A phenylalanine sits on a loop of the S1 RNA binding family protein from Amycolatopsis thermoflava, with a proline beside it and leucines on the nearby strands. That greasy patch, edged with arginines, is the site for a 67-residue minibinder. Every structure and binding effect here is predicted by computer, not measured at the bench.

Target sequence: MSQYQVSQAVWRDFLAQHADGGVIAATVTRVLPFGALVELPPGVPGLLSRPAWTAEAEAGERVEVRIASLDVENRRVSVVPA

Starting binder: MEEFLLFERDHDGITVRAREKPSGTLRYTFRLPDAEFEYEASPFDVWPLYDAWERLVRRVERARRAQ

In silico complex, binder last:
């Protein structure tokens, strides 16, 4: 895999920060044909799928998301639009 | 029932097509000039699809550099 895994400390802080399942302001880091990579504070990668998200995006764009699932092994999340 | 086409896009010489199956699972097709790969993914957990995409992109890049 080409993606760097965030530290355990970052992952723990992320889970604690978003434990309530609320809306998260994320930043698009890369546009893909099937969605977008985003970054959720405090630095966890997220993947937003195109079927759930219809707008065209640019890197650097802010988007509001909710966590749909966790990939604990790789310390990353799948997200959907809020 | 029939699969429903959600989208089709080209990126870096790879055509990506997504269809929704009656079960709610998505079927993704990655098409190259000489090959086609299919992957199924949950609409709410697409990281395995990203991992497959990254491997395919690297493979295409290596093939282009080898020519």
């Amino acid at each position: 895999m080409s993606q760097y895994q965030v530290s355990q400390a970052v992952w723990r802080d992320f889970l604690a920060q978003h434990a309530d399942g609320g809306v998260i302001a994320a930043t698009v880091t890369r546009v893909l044909p099937f969605g977008a990579l985003v970054e959720l504070p405090p630095g966890v990668p997220g993947l937003l799928s195109r079927p759930a998200w219809t707008a065209e995006a640019e890197a650097g764009e802010r988007v509001e998301v909710r966590i749909a699932s966790l990939d604990v092994e790789n310390r990353r999340v799948s997200v959907v639009p809020a | 029932m029939e699969e429903f086409l959600l989208f089709e896009r080209d990126h870096d010489g790879i055509t990506v097509r997504a269809r929704e199956k009656p079960s709610g699972t998505l079927r993704y097709t990655f098409r190259l000039p000489d090959a086609e790969f299919e992957y199924e993914a949950s609409p709410f957990d697409v990281w395995p699809l990203y991992d497959a995409w990254e491997r395919l992109v690297r493979r295409v890049e290596r093939a282009r550099r080898a020519q």

The phenylalanine is the target's F34. The binder's strands lie against it and against target P33, R50 and P51, while its helix presents W47, Y50 and W53 to the patch. Each round makes one or two substitutions in the incumbent, the best design so far, and is judged against it.

Do L6->Y and F7->N impair binding? No, predicted binding is left intact, and the incumbent stays. On the binder's first strand, L6 rests on target P51, and F7 on target F34, R50 and P51. The asparagine finds no lasting partner, while the tyrosine settles against target P33 and R50. The new ring may make up for the lost one.

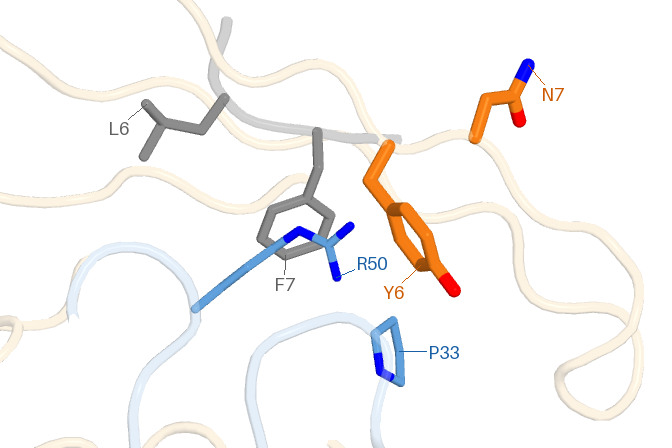
L6->Y and F7->N near target P33 and R50, with the old binder laid onto the new pose, old side chains in gray, new ones in orange and target residues in blue. In every panel, a dashed line is a polar contact in that particular model; only those that persist from model to model count as bonds in the text.

Does the F44->L variant gain or lose affinity? Neither; computed affinity is about the same, and the substitution is set aside. In a binder loop, F44 leans on target A68 and V80 and makes a backbone hydrogen bond to S69. Leucine lets go of V80 but keeps the rest, so a sizeable aliphatic side chain seems an adequate stand-in.

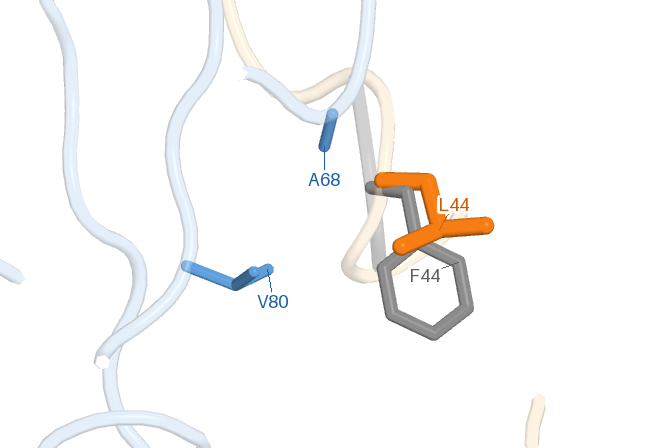
F44->L beside target A68 and V80.

Is the interaction likely to be reinforced by D45->S? No, it is predicted to stay much as it is, so D45 remains. This loop aspartate only grazes target S69 and S78, and serine holds on to nothing. Some packing by binder F7, R9 and F44 also slips, at no evident cost.

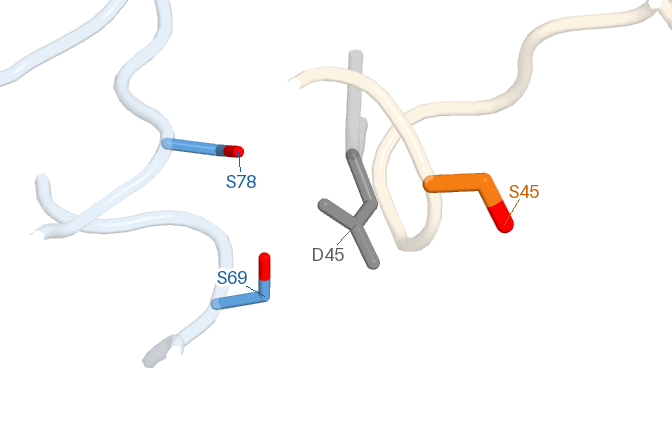
D45->S near target S69 and S78.

Is binding worse or better with L26->F and Y28->W? Far worse, by prediction. On the binder's third strand, L26 meets target P51 and Y28 meets target F34. With both enlarged, the binder can no longer be placed reliably, so there are no new contacts to read. Crowding is a plausible cause, though either substitution could be responsible.

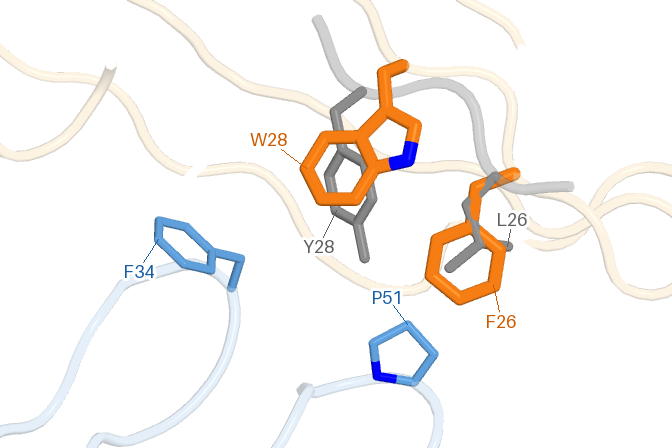
L26->F and Y28->W near target F34 and P51, with the variant laid onto the earlier design's pose.

Say we put V16->E and E54->I into the binder: gain, loss, or no real change? A predicted loss. V16, on the second strand, lies against target P33, while E54, on the helix, hydrogen-bonds to target S2 and forms a salt bridge with target R30. How the variant docks is uncertain. A charge next to the proline ring could be costly, and isoleucine cannot make glutamate's polar bonds, but the two effects cannot be separated.

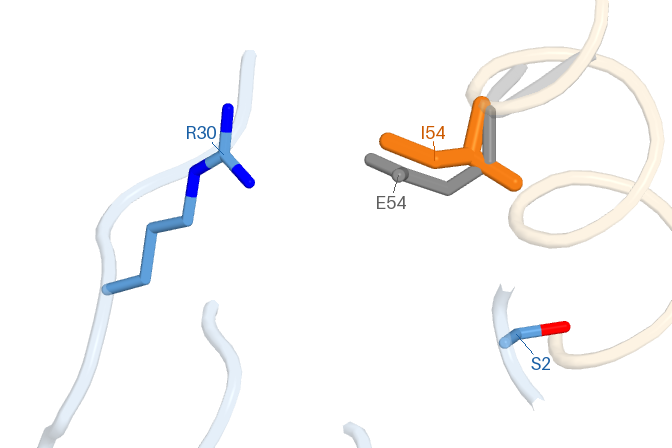
E54->I near target S2 and R30.

Does the R55->L variant bind less or more avidly than the incumbent? About equally in the model, and it is not kept. Neither side chain at this helix position stays in touch with the target. Binder F30 picks up target F34 while binder R9 leaves target P33, apparently an even trade.

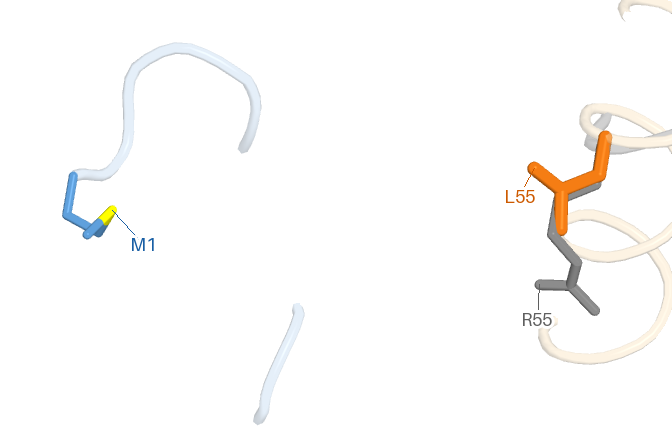
R55->L with target M1.

Do D51->E and E54->R impair binding? No, it is expected to hold steady, and the incumbent stands. On the binder's helix, E51 preserves aspartate's salt bridge with target R76. R54 gives up the links to target S2 and R30, and binder W47 eases off target S78. The polar contacts of E54 therefore look dispensable, at least in this pairing.

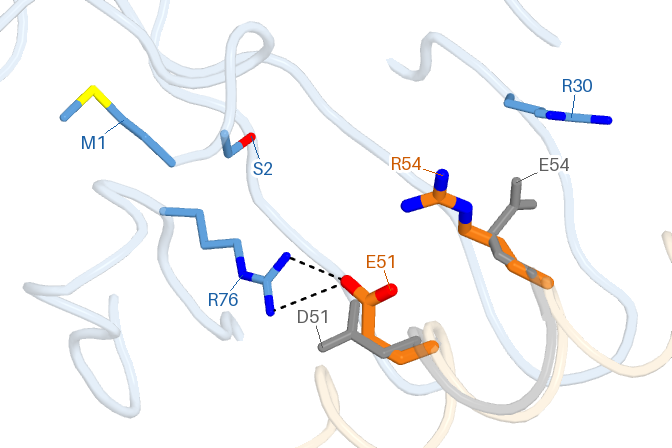
D51->E and E54->R among target M1, S2, R30 and R76.

Does a variant with D51->S and R58->I gain or lose affinity? Neither; modelled affinity is conserved, and nothing carries forward. Serine trades the bridge to target R76 for packing against target M1. Farther along the helix, R58 only brushes target M1 and S2, and isoleucine loses even that. The bridge from binder E54 to target R30 goes too, along with some packing, which suggests that these salt bridges contribute little.

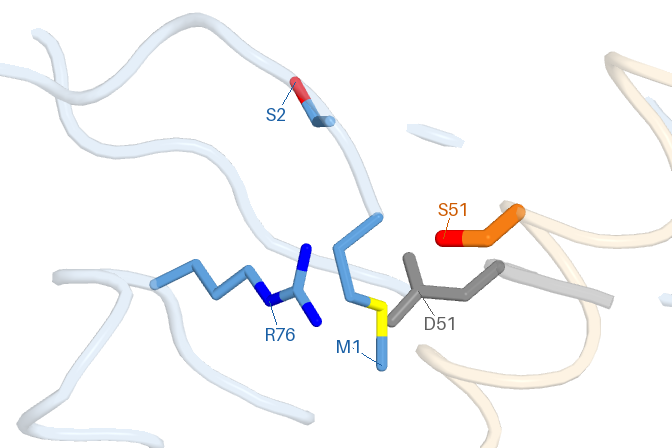
D51->S near target M1, S2 and R76.

Are R9->F and E54->N likely to reinforce the interaction? No, they are predicted to undermine it. R9, on the first strand, lies against target P33 and R50 despite sharing the latter's charge, whereas phenylalanine keeps only P33. N54 scarcely reaches target R30, and binder F7 comes off target F34. Since an earlier round tolerates losing the contacts of E54, suspicion leans toward R9->F, without proof.

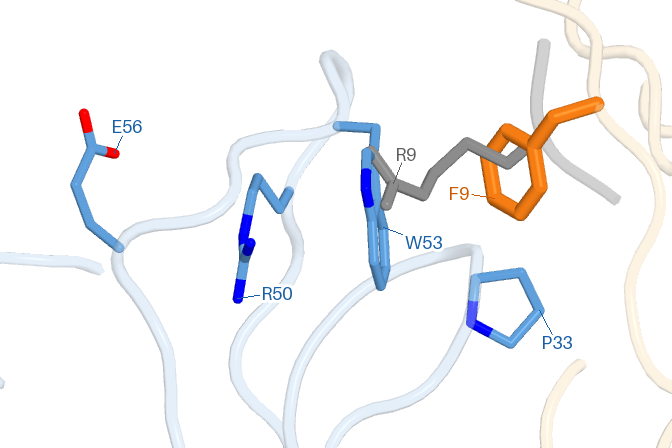
R9->F among target P33, R50, W53 and E56.

Is binding worse or better with H11->Q? Better, by prediction, and this variant becomes the incumbent. The histidine, on the first strand, simply rests on target P33. Glutamine does so too and adds a hydrogen bond to the backbone of target V31, probably because its flexible amide reaches where the ring does not.

The interface also adjusts elsewhere. Binder F30 and V46 gain contact with target F34, and binder D45 hydrogen-bonds to target S78. In exchange, binder F44 releases target A68 and S69, and binder W47 comes away from S78.

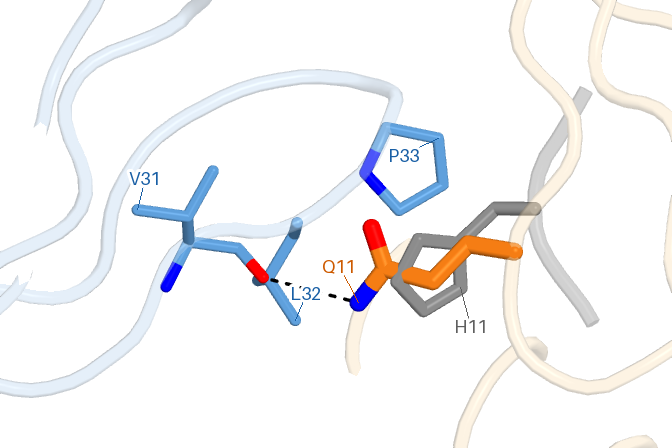
H11->Q beside target V31, L32 and P33.

Suppose we add R9->V and D51->E: gain, loss, or no real change? A computed loss. In the new incumbent, R9 forms a salt bridge with target E56 as well as touching target P33 and R50, and the short valine retains only P33. E51 still pairs with target R76, as it does in an earlier neutral round, so the missing arginine is the likelier cause.

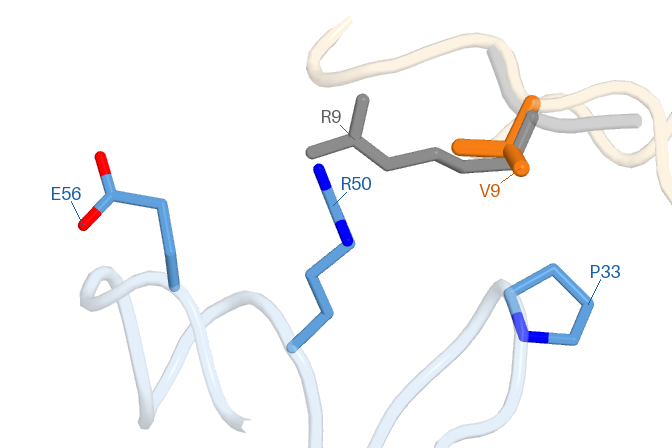
R9->V near target P33, R50 and E56.

Does a variant with E20->R and L26->V bind less or more avidly? Far more avidly in the model, and both substitutions join Q11 in the incumbent. Position 20, on the binder's second strand, has no persistent target contact before or after, and V26 sits on target P51 as leucine did. The contacts do not explain the gain, and neither substitution can claim it alone.

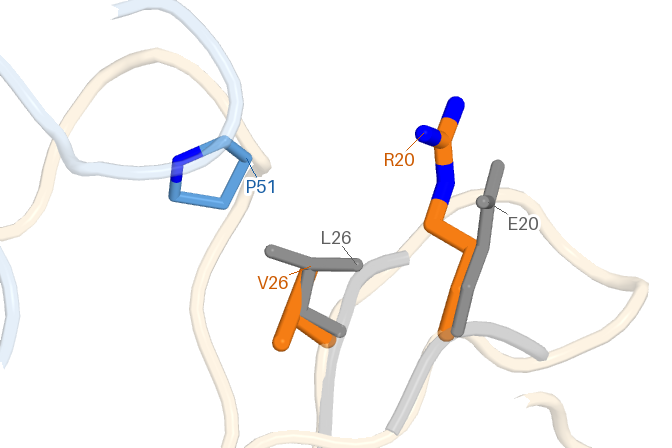
L26->V and E20->R, with target P51.

Do F44->A and Y50->V impair binding? Yes, predicted binding is impaired. Position 44 in the binder's loop only skims the target with either side chain. On the helix, Y50 spans target L32, F34 and L37, while valine reaches just F34. Binder W53 also loses target L32, and binder D51 its bridge to target R76. Thinner cover over the greasy patch may matter, but this round cannot divide the blame.

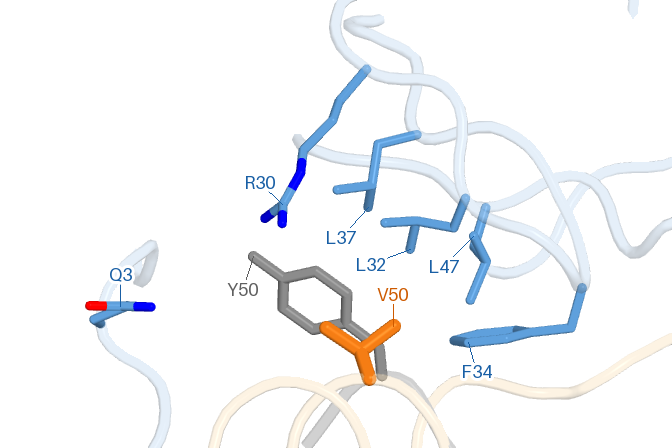
Y50->V among target Q3, R30, L32, F34, L37 and L47.

Does F44->A on its own gain or lose affinity? It loses a great deal of computed affinity. F44 makes only glancing contact with target S49, A52, S78 and V80, and alanine even restores the backbone bond to target S69. Yet hydrogen bonds vanish from binder Q11 to target V31, from P43 to target S49, and from D45 to target S78.

Bulk here may hold the loop in shape, which would fit the earlier tolerance of leucine. Why alanine fares worse alone than alongside Y50->V is unclear, and it cautions against blaming that valine.

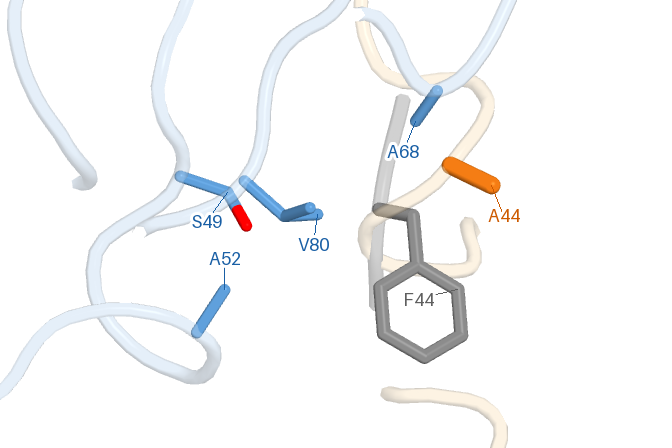
F44->A near target S49, A52, A68 and V80.

Is the interaction likely to be reinforced by T25->V and V46->A? No, it is expected to weaken. Position 25, on the third strand, engages the target in neither form. V46, on the helix, nestles against target F34, L47 and S49, whereas alanine loses F34 and hardly reaches the others. Binder D45 also parts from target S78. Despite new contacts from binder Q11 and F44, an underfilled space at position 46 is a reasonable explanation.

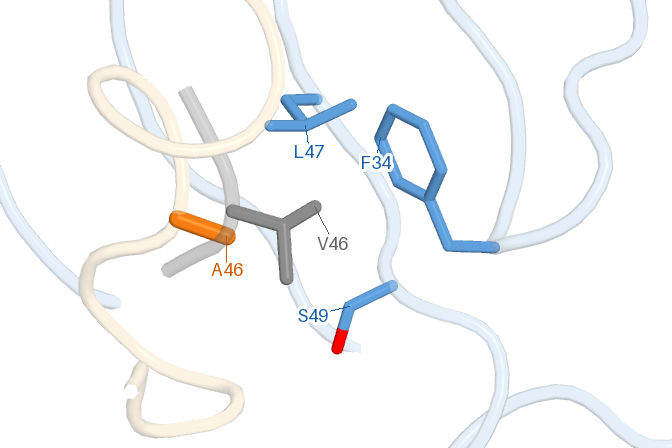
V46->A beside target F34, L47 and S49.

Is binding worse or better with F7->D and W53->M? Much worse, according to the prediction. Aspartate abandons the hold of F7 on target F34, R50 and P51. On the helix, methionine keeps target P33 and F34 but misses L32, and binder V46 also loses F34. Removing both aromatic side chains probably leaves the target's loop poorly covered, though their shares in the loss are unknown.

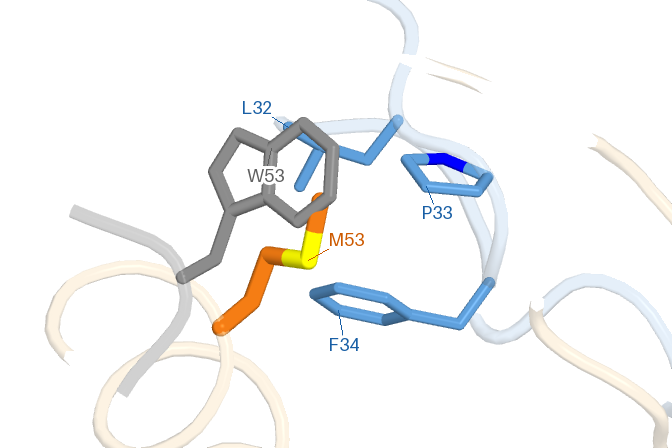
W53->M against target L32, P33 and F34.

Say we build in F7->P and Y28->S: gain, loss, or no real change? A large predicted loss. Proline keeps none of the contacts of F7, and serine only grazes target F34, where tyrosine lay against it. The binder shifts, with its L6 moving from target P51 to P33 and its R9 leaving target R50. Proline lacks a backbone NH and may distort the strand, and unlike in the first round, no new ring arrives to compensate.

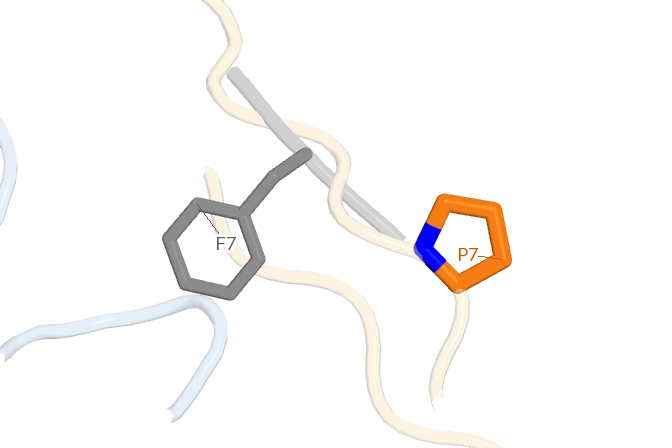
F7->P, with the old binder laid onto the new pose and no target residue near enough to draw.

The best design overall carries H11->Q, E20->R and L26->V. It is predicted to bind far better than the starting design, with a confidently modelled interface.

Final binder: MEEFLLFERDQDGITVRARRKPSGTVRYTFRLPDAEFEYEASPFDVWPLYDAWERLVRRVERARRAQ

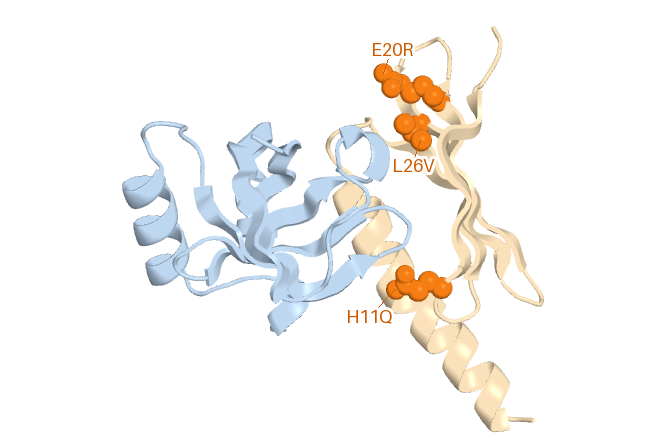
The final complex, with the target in pale blue, the binder in pale orange and the side chains from H11->Q, E20->R and L26->V as orange spheres.

So what does this target want? The predictions favor a hydrophobic cradle around its F34, supplied by binder F7, Y28, F30, V46, L49, Y50 and W53. Binder W47, never varied, lies across the target's strands and hydrogen-bonds to the backbone of V77. Around that core, they favor a glutamine at binder position 11 to reach the backbone of target V31, a long arginine at 9, a bulky nonpolar residue at 44, and R20 paired with the compact V26. The salt bridges from binder positions 51 and 54 look more negotiable.

The predictions argue most directly against alanine at binder position 44. On the evidence of paired substitutions, they also discourage enlarging 26 and 28 together, putting a charge at 16, replacing R9 with a nonpolar residue, trimming V46, and stripping aromatic rings from around the target's F34 with nothing to take their place.